The starting design is a 74-residue minibinder that sits against the THUMP domain of ribosomal RNA large subunit methyltransferase K/L from Legionella pneumophila. All structures and changes in binding described here are computed predictions, not experimental observations.

Target sequence: VIYNLCLWSRLANRIQLILFSGHAAKEQAVHQLCTDFHWQTVFTHDKTIAIEFHGASEQIRNTMFGAQIVKDGIVDHFRRLNGSRPSVDKEKPQILIHAHLKNDILTVSFDL

Starting design: DHNLEMTMEAQKGDKRIKLKPKIFERDGYIIYIIYEIIDGVPIEVVRRRYIAEGRHVEVFNDMLDSFIEYLNNQ

Computed backbone of the complex, before any changes:
């Protein structure tokens, strides 16, 4: 990763933007962090999304469950905001969201 | 003021570049500032201002382009 950022800025780039992080020991805390973030400032609800969830906690024991919680928080945010929601496209999402849960800290980021 | 505070790190050779963008709305404008963190001190390196009115995602994407452009010139 270290050497590749010099090449990334000129030839091929993979840059990750951390949007937010927070303490999230339980599924409700993960959902709350995701529903509180202002997603409409970073993408519009007509975009397709996918969630890649990595890590685990005592209550979130597999990545599919973690991904569903994150997705539900995003959807609930848009629904509360304007009654809309982004659609999910696991194969070719327009927006790929990375979520990592380790030591009860959730970090949510975009690939650039 | 509920601003996005984000962090991006890049490494170019032995040089580590840490950027913190700040994006907010004030007086009908969307403003973003990109700081580079040098020895723990934030130094303003980019600032842009745009008329708001439903352009938040457009301005956010412009800010991402400014990130990439800045990194390319380092």
């Amino acid at each position: 990763v270290i050497y590749n950022l010099c090449l990334w800025s000129r030839l091929a780039n993979r840059i990750q933007l951390i949007l937010f992080s927070g303490h999230a020991a339980k599924e409700q805390a993960v959902h709350q962090l995701c529903t509180d973030f202002h997603w409409q400032t970073v993408f519009t609800h007509d975009k397709t999304i996918a969630i890649e969830f990595h890590g685990a906690s005592e209550q979130i024991r597999n990545t599919m469950f973690g991904a569903q919680i994150v997705k539900d928080g995003i959807v609930d945010h848009f629904r509360r905001l304007n009654g809309s929601r982004p659609s999910v496209d696991k194969e070719k999402p327009q927006i790929l969201i990375h979520a990592h849960l380790k030591n009860d800290i959730l970090t949510v980021s975009f690939d650039l | 003021d509920h601003n996005l505070e984000m962090t991006m790190e890049a490494q170019k050779g032995d040089k580590r570049i840490k950027l913190k963008p700040k994006i907010f709305e004030r007086d009908g404008y969307i403003i973003y500032i990109i700081y580079e963190i040098i020895d723990g001190v934030p130094i303003e390196v980019v600032r842009r201002r745009y008329i708001a009115e439903g352009r938040h995602v457009e301005v956010f994407n412009d800010m991402l382009d400014s990130f990439i452009e800045y990194l390319n010139n380092q």

The binder's second strand pairs with a target strand, through backbone hydrogen bonding between binder Thr7 and target Ile18. Nearby, binder Met6 lies over target Leu17, Ile18 and Leu19, and binder Leu4 meets target Phe37. The binder's helix runs alongside, setting His56, Val57, Phe60, Leu64 and Phe67 on a largely nonpolar target surface that stretches from Thr41 across Leu17 to Leu112. This is the first working design, and each mutant is compared with the working design of the moment.

## Mutant 1

What happens when V57T puts a hydroxyl on the binder's helix?

Predicted affinity hardly changes, and valine stays. Val57 nestles against target Thr41, Val42, Phe43 and Thr44. In a shifted pose, the similarly shaped threonine keeps Phe43 and Thr44 and hydrogen bonds to the backbone of target Gln40. The gains appear to offset the lost packing.

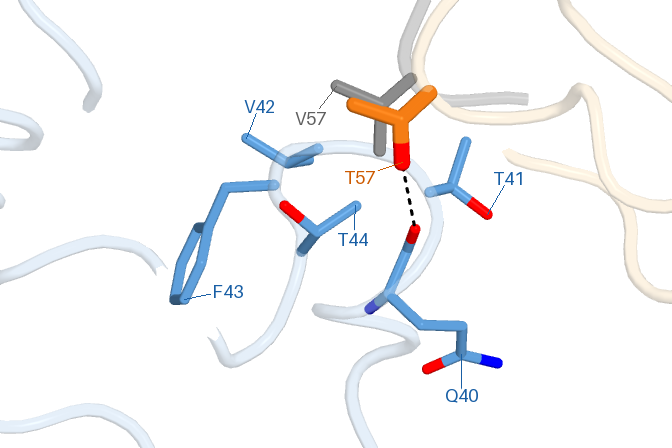
V57T beside target Gln40 to Thr44, with the old side chain gray, the new one orange and target residues blue. These views use one predicted model apiece and draw its polar contacts as dashes; some don't hold up in repeat predictions, and the text doesn't count them.

## Mutant 2

How does a charge at the same position, V57E, fare?

It is predicted to destabilize the complex. No reliable binding pose emerges, so the cause must be inferred: glutamate is probably too long, and too costly to strip of water, for the spot valine fills.

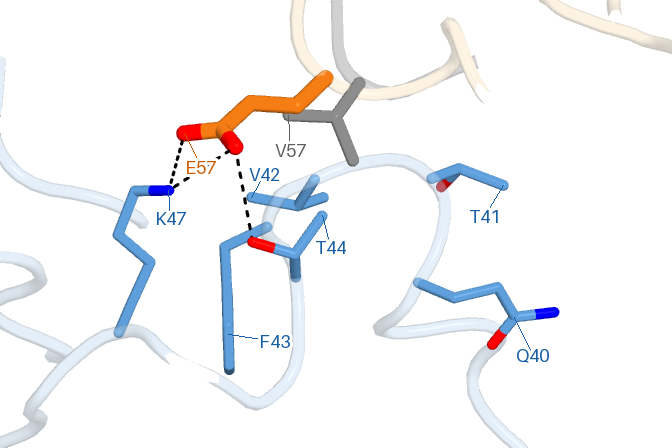
V57E with target Gln40 to Thr44 and Lys47.

## Mutant 3

What does G13I do in the loop after the binder's second strand?

Predicted affinity decreases. Gly13 has no lasting contact with the target and the mutant's placement is uncertain, so contacts do not explain this. The loop may need a backbone shape that glycine adopts more easily than isoleucine.

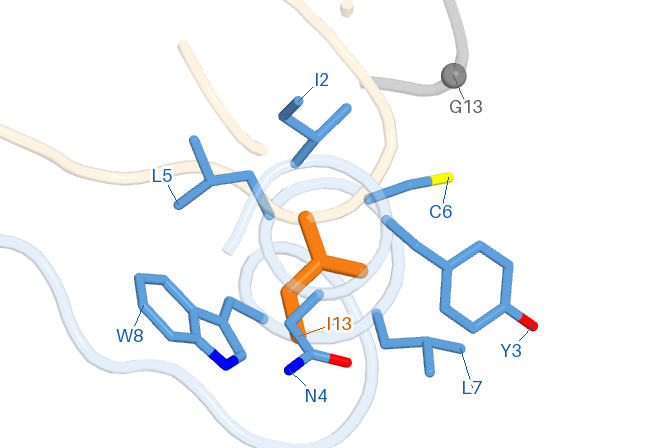
G13I, laid onto the working design's pose, with target Ile2 to Trp8.

## Mutant 4

Does the hydroxyl added by F60Y matter?

Yes, the edit is predicted to be harmful. Phe60, on the binder's helix, rests among target Leu17, Val42 and Phe110. The tyrosine version finds no dependable pose, plausibly because this greasy patch offers its hydroxyl no partner.

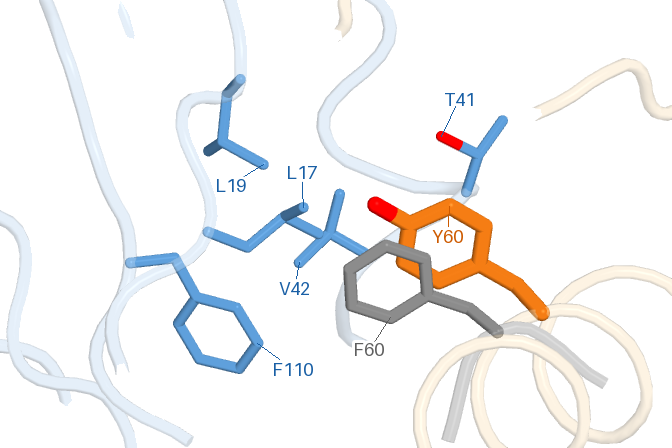
F60Y among target Leu17, Leu19, Thr41, Val42 and Phe110.

## Mutant 5

What follows when V57I enlarges the binder's valine by one carbon?

The edit is predicted to destabilize the complex. Valine's fit against target Thr41 to Thr44 gives way to an uncertain pose. Since threonine is tolerated and isoleucine is not, size seems to count for more here than hydrophobicity.

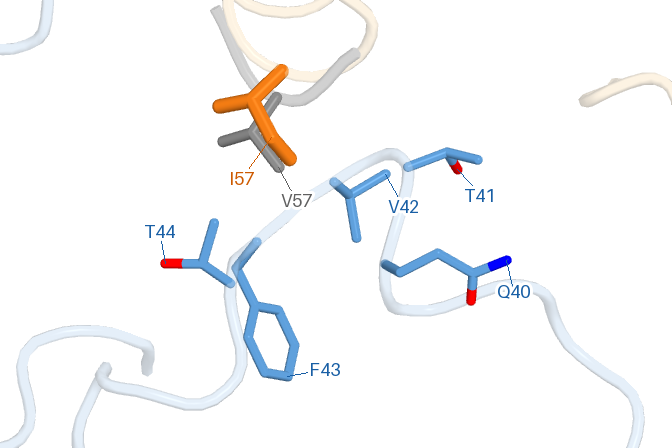
V57I next to target Gln40 to Thr44.

## Mutant 6

How does Q11L, on the binder's second strand, affect the complex?

Predicted affinity decreases. Gln11 makes no persistent target contact in the starting design, and the leucine mutant cannot be placed with confidence, leaving the result unexplained.

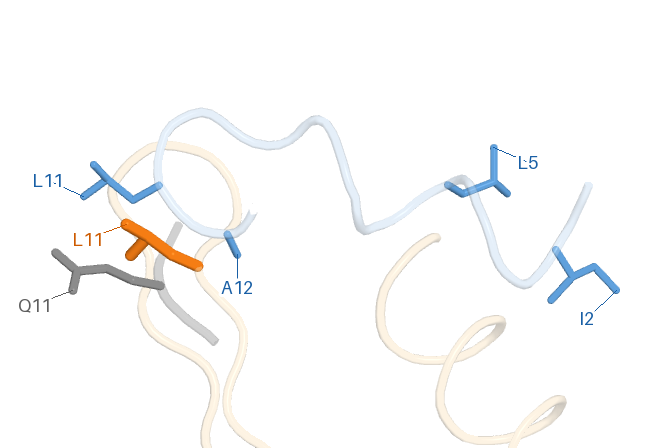
Q11L with target Ile2, Leu5, Leu11 and Ala12.

## Mutant 7

What comes of shortening a second-strand side chain with M8A?

Predicted affinity increases greatly, and this becomes the working design. Met8 reaches target Ile15 and Leu112, whereas Ala8 touches target Leu17. The binder shifts, and its Glu9 and Gln11 form backbone hydrogen bonds with target Gln16 and Arg14, respectively. Binder His2 also meets target Thr41, while binder Phe67 leaves Leu17. The bulky methionine probably props the strands apart, and alanine lets them pair over a longer stretch.

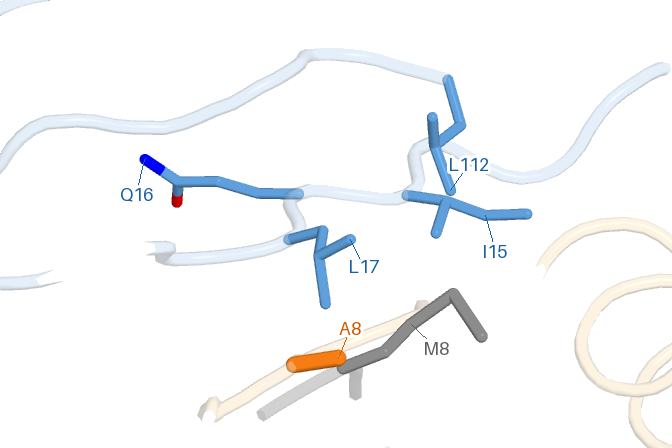
M8A facing target Ile15, Gln16, Leu17 and Leu112.

## Mutant 8

What is the effect of E9L, one step along that strand?

It is predicted to stabilize the complex strongly, and it joins M8A in the working design. Both glutamate and leucine bond through their backbone to target Gln16, and binder Ala8 and Pro21 actually loosen against target Leu17, so the contacts do not account for the gain. Leucine may suit the strand better, or spare the cost of holding a charge near target Ile18.

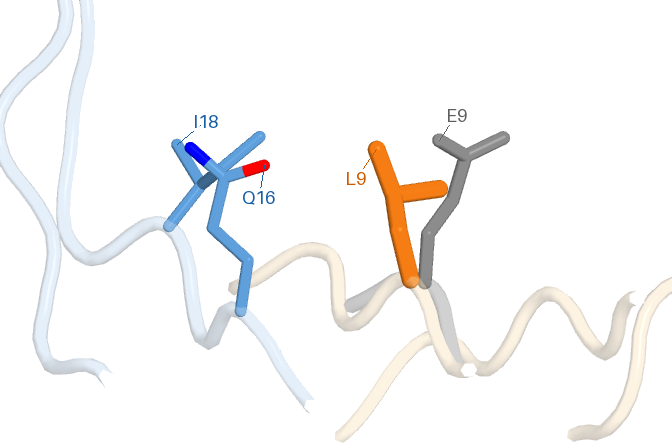
E9L alongside target Gln16 and Ile18.

## Mutant 9

How does the binder respond to A8L/L9N/K12N/V57D?

The set is predicted to be very harmful, and it yields no trustworthy pose. It restores bulk at position 8, replaces Leu9, removes the lysine that now leans on target Trp8 and Ala12, and puts a charge where Val57 packs. Earlier single edits cast suspicion on positions 8, 9 and 57, but the blame cannot be divided.

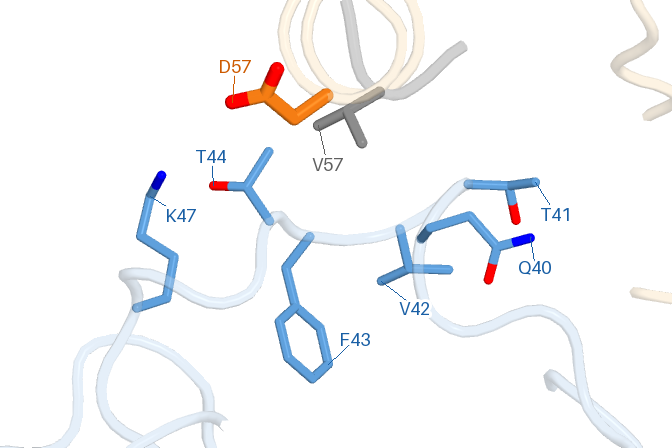
V57D with target Gln40 to Thr44 and Lys47.

## Mutant 10

Where does M6L/L9Q/F60L/N72W lead?

Predicted affinity decreases sharply, with no clear binding pose. In the working design, Met6 and Phe60 both cover target Leu17, Leu9 pairs with target Gln16, and Asn72 only grazes target Ser9 and Ala12. Poorer nonpolar packing is a reasonable guess, though no edit is tested alone.

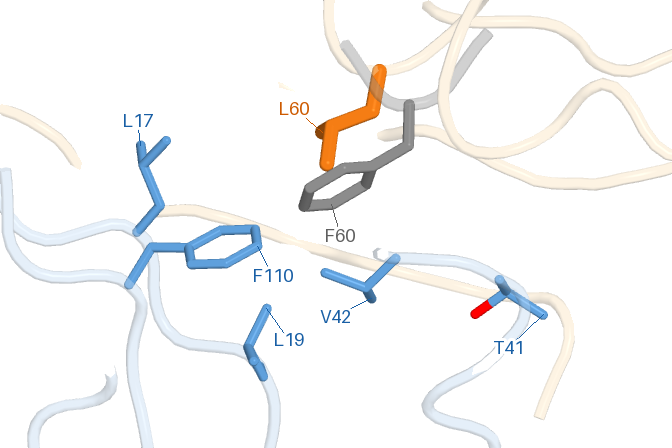
F60L among target Leu17, Leu19, Thr41, Val42 and Phe110.

## Mutant 11

What does T7R/L9R/P21I/H56Y do, with its arginines on the pairing strand?

It is predicted to destabilize the complex. Binder Arg7 and Arg9 keep the backbone bonds to target Ile18 and Gln16, and Arg9 adds a hydrogen bond to Gln16. Binder Ile21 only brushes target Leu17, as proline does, and Tyr56 takes over histidine's contact with target Thr41. Elsewhere, binder Ala8 regains Leu17, but binder Leu64 loses target Leu112. No single cause stands out, and an extra hydrogen bond evidently does not guarantee a better design.

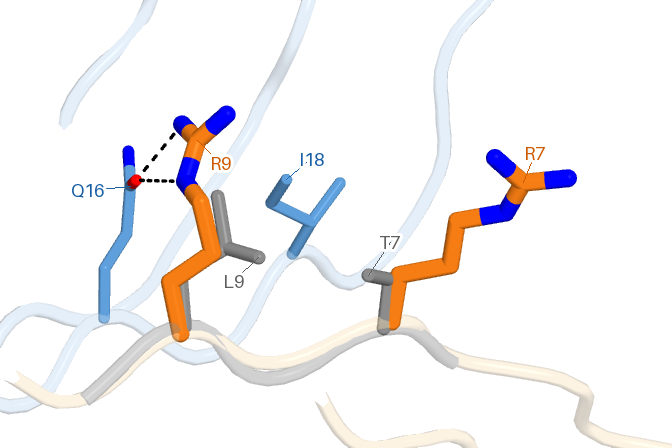
L9R and T7R beside target Gln16 and Ile18.

## Mutant 12

How does M6A/Q11W/V57F/L71W, with three new aromatic residues, turn out?

A large decrease in predicted affinity follows, and the binder has no settled placement. Alanine cannot span target Leu17 to Leu19 as Met6 does. Large rings replace binder Gln11, which pairs with target Arg14, Leu71, which lies on target Ile15, and the closely fitted Val57. Lost packing and crowding could both contribute.

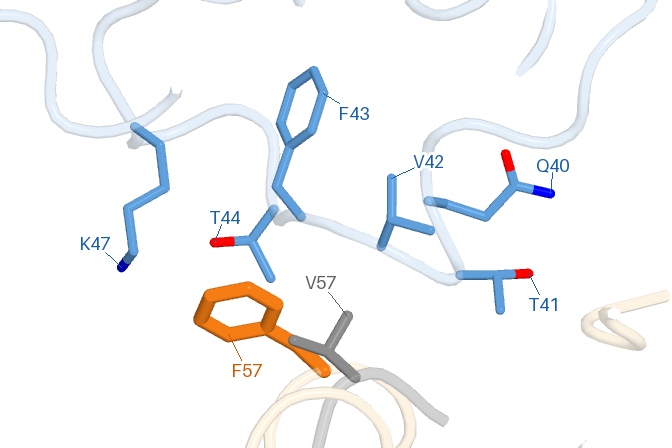
V57F with target Gln40 to Thr44 and Lys47.

## Mutant 13

What if M6F places a ring in the loop before the binder's second strand?

The edit is predicted to be harmful. Phe6 keeps target Leu17 and Leu19 but trades Ile18 for Val42, while binder Leu4 replaces His2 against target Thr41. A flexible, unbranched methionine may follow this surface better than a rigid ring.

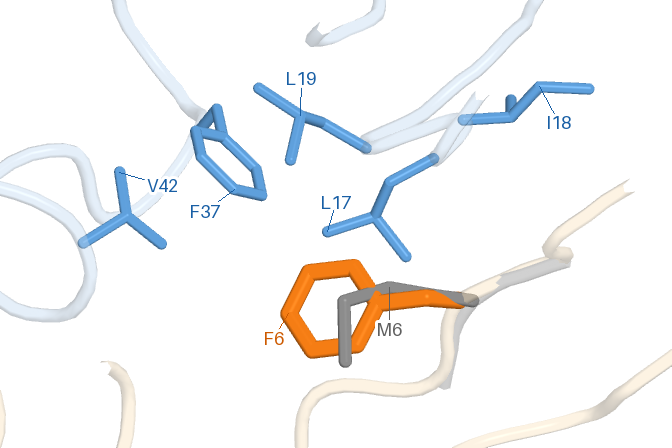
M6F with target Leu17, Ile18, Leu19, Phe37 and Val42.

## Mutant 14

Does moving a side-chain branch with L64I make a difference?

The edit is predicted to be harmless but brings no gain, so leucine stays. Either residue reaches from the binder's helix to target Leu112, suggesting that this contact tolerates some variation in nonpolar shape.

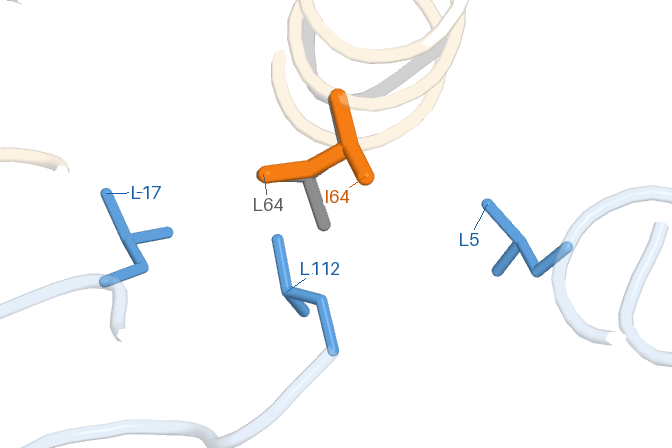
L64I near target Leu5, Leu17 and Leu112.

## Mutant 15

What results from H2L/L4M/I23F/F67I, spread across the binder's strands and helix?

Together the edits are predicted to be helpful, and all enter the working design. On the first strand, Leu2 gives up histidine's hydrogen bond to target Thr41 and rests on target His38, while Met4 keeps target Phe37 and adds Thr41. On the third strand, Phe23 also reaches Thr41, where Ile23 has no stable contact. Binder Ile67 holds target Leu112 but lets go of Ile15.

The surrounding packing adjusts: binder Phe60 trades target Phe110 for Thr41, binder Leu64 picks up Phe110, binder Ile68 joins in at Leu112, and binder Met6 leaves target Ile18. Fuller enclosure of Thr41 may be the benefit, but the credit belongs to the group.

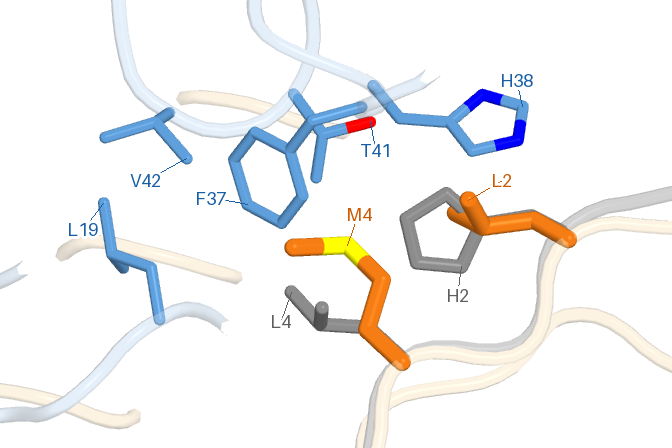
L4M and H2L with target Leu19, Phe37, His38, Thr41 and Val42.

## Mutant 16

How does L2P/M6I/F23M/L71Y compare?

It is predicted to destabilize the complex severely. Binder Pro2 scarcely reaches target His38, although Ile6 and Met23 keep their predecessors' partners. Binder Tyr71 stays on target Ile15 and adds a hydrogen bond to the backbone of target Ala12. Along the helix, His56, Phe60 and Ile67 lose target Thr41, Leu17 and Leu112, respectively, while Phe60 gains target Phe110 and binder Leu64 gains Leu17. This rearrangement may be costly, as may a proline in the first strand, since it lacks a backbone hydrogen bond donor.

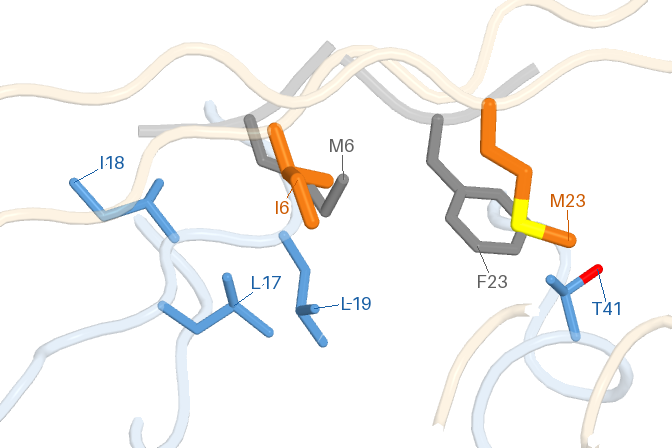
M6I and F23M with target Leu17, Ile18, Leu19 and Thr41.

## Mutant 17

What does N73E change near the end of the binder's helix?

Predicted affinity stays about level, and the edit is not kept. Neither asparagine nor glutamate makes a sustained contact with the target, which probably explains the indifference.

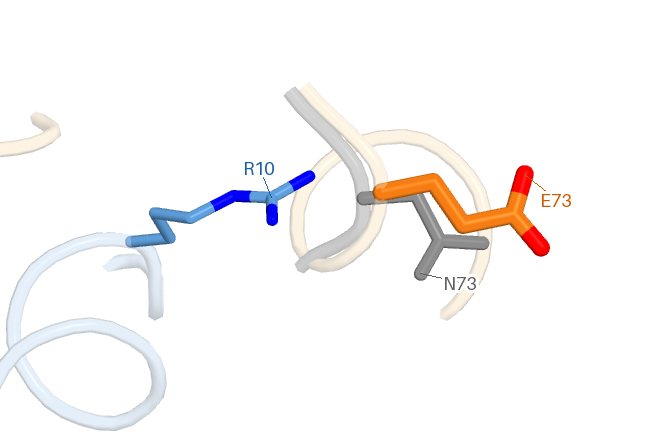
N73E with target Arg10.

## The best design and what the target favors

The best design overall is mutant 15, which carries H2L/L4M/M8A/E9L/I23F/F67I. Its predicted affinity is far above that of the start, and its interface is modelled with confidence.

Final design: DLNMEMTALAQKGDKRIKLKPKFFERDGYIIYIIYEIIDGVPIEVVRRRYIAEGRHVEVFNDMLDSIIEYLNNQ

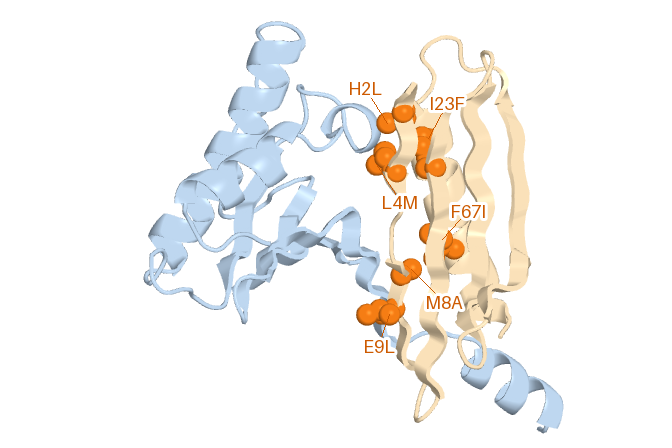
The final complex, with the target pale blue, the binder pale orange and side chains that differ from the start as orange spheres.

The predictions favor a binder strand that pairs closely with the target's, here through backbone bonds from Thr7, Leu9 and Gln11 to target Ile18, Gln16 and Asn13. The clearest preferences are a small alanine over methionine at binder position 8 and leucine over glutamate at position 9.

Beside that strand, they favor well-fitted nonpolar side chains on the binder: flexible Met6 over target Leu17 and Leu19, Phe60 on target Leu17 and Val42, and leucine or isoleucine at position 64 against target Leu112. Position 57 calls for a small branched residue, valine or threonine. Binder Leu2, Met4, Phe23 and Ile67 are supported as a set.

The edits to avoid, by these predictions, are extra bulk or negative charge at binder position 57, a hydroxyl on Phe60, a ring at position 6, leucine at position 11, and isoleucine in place of the loop's Gly13.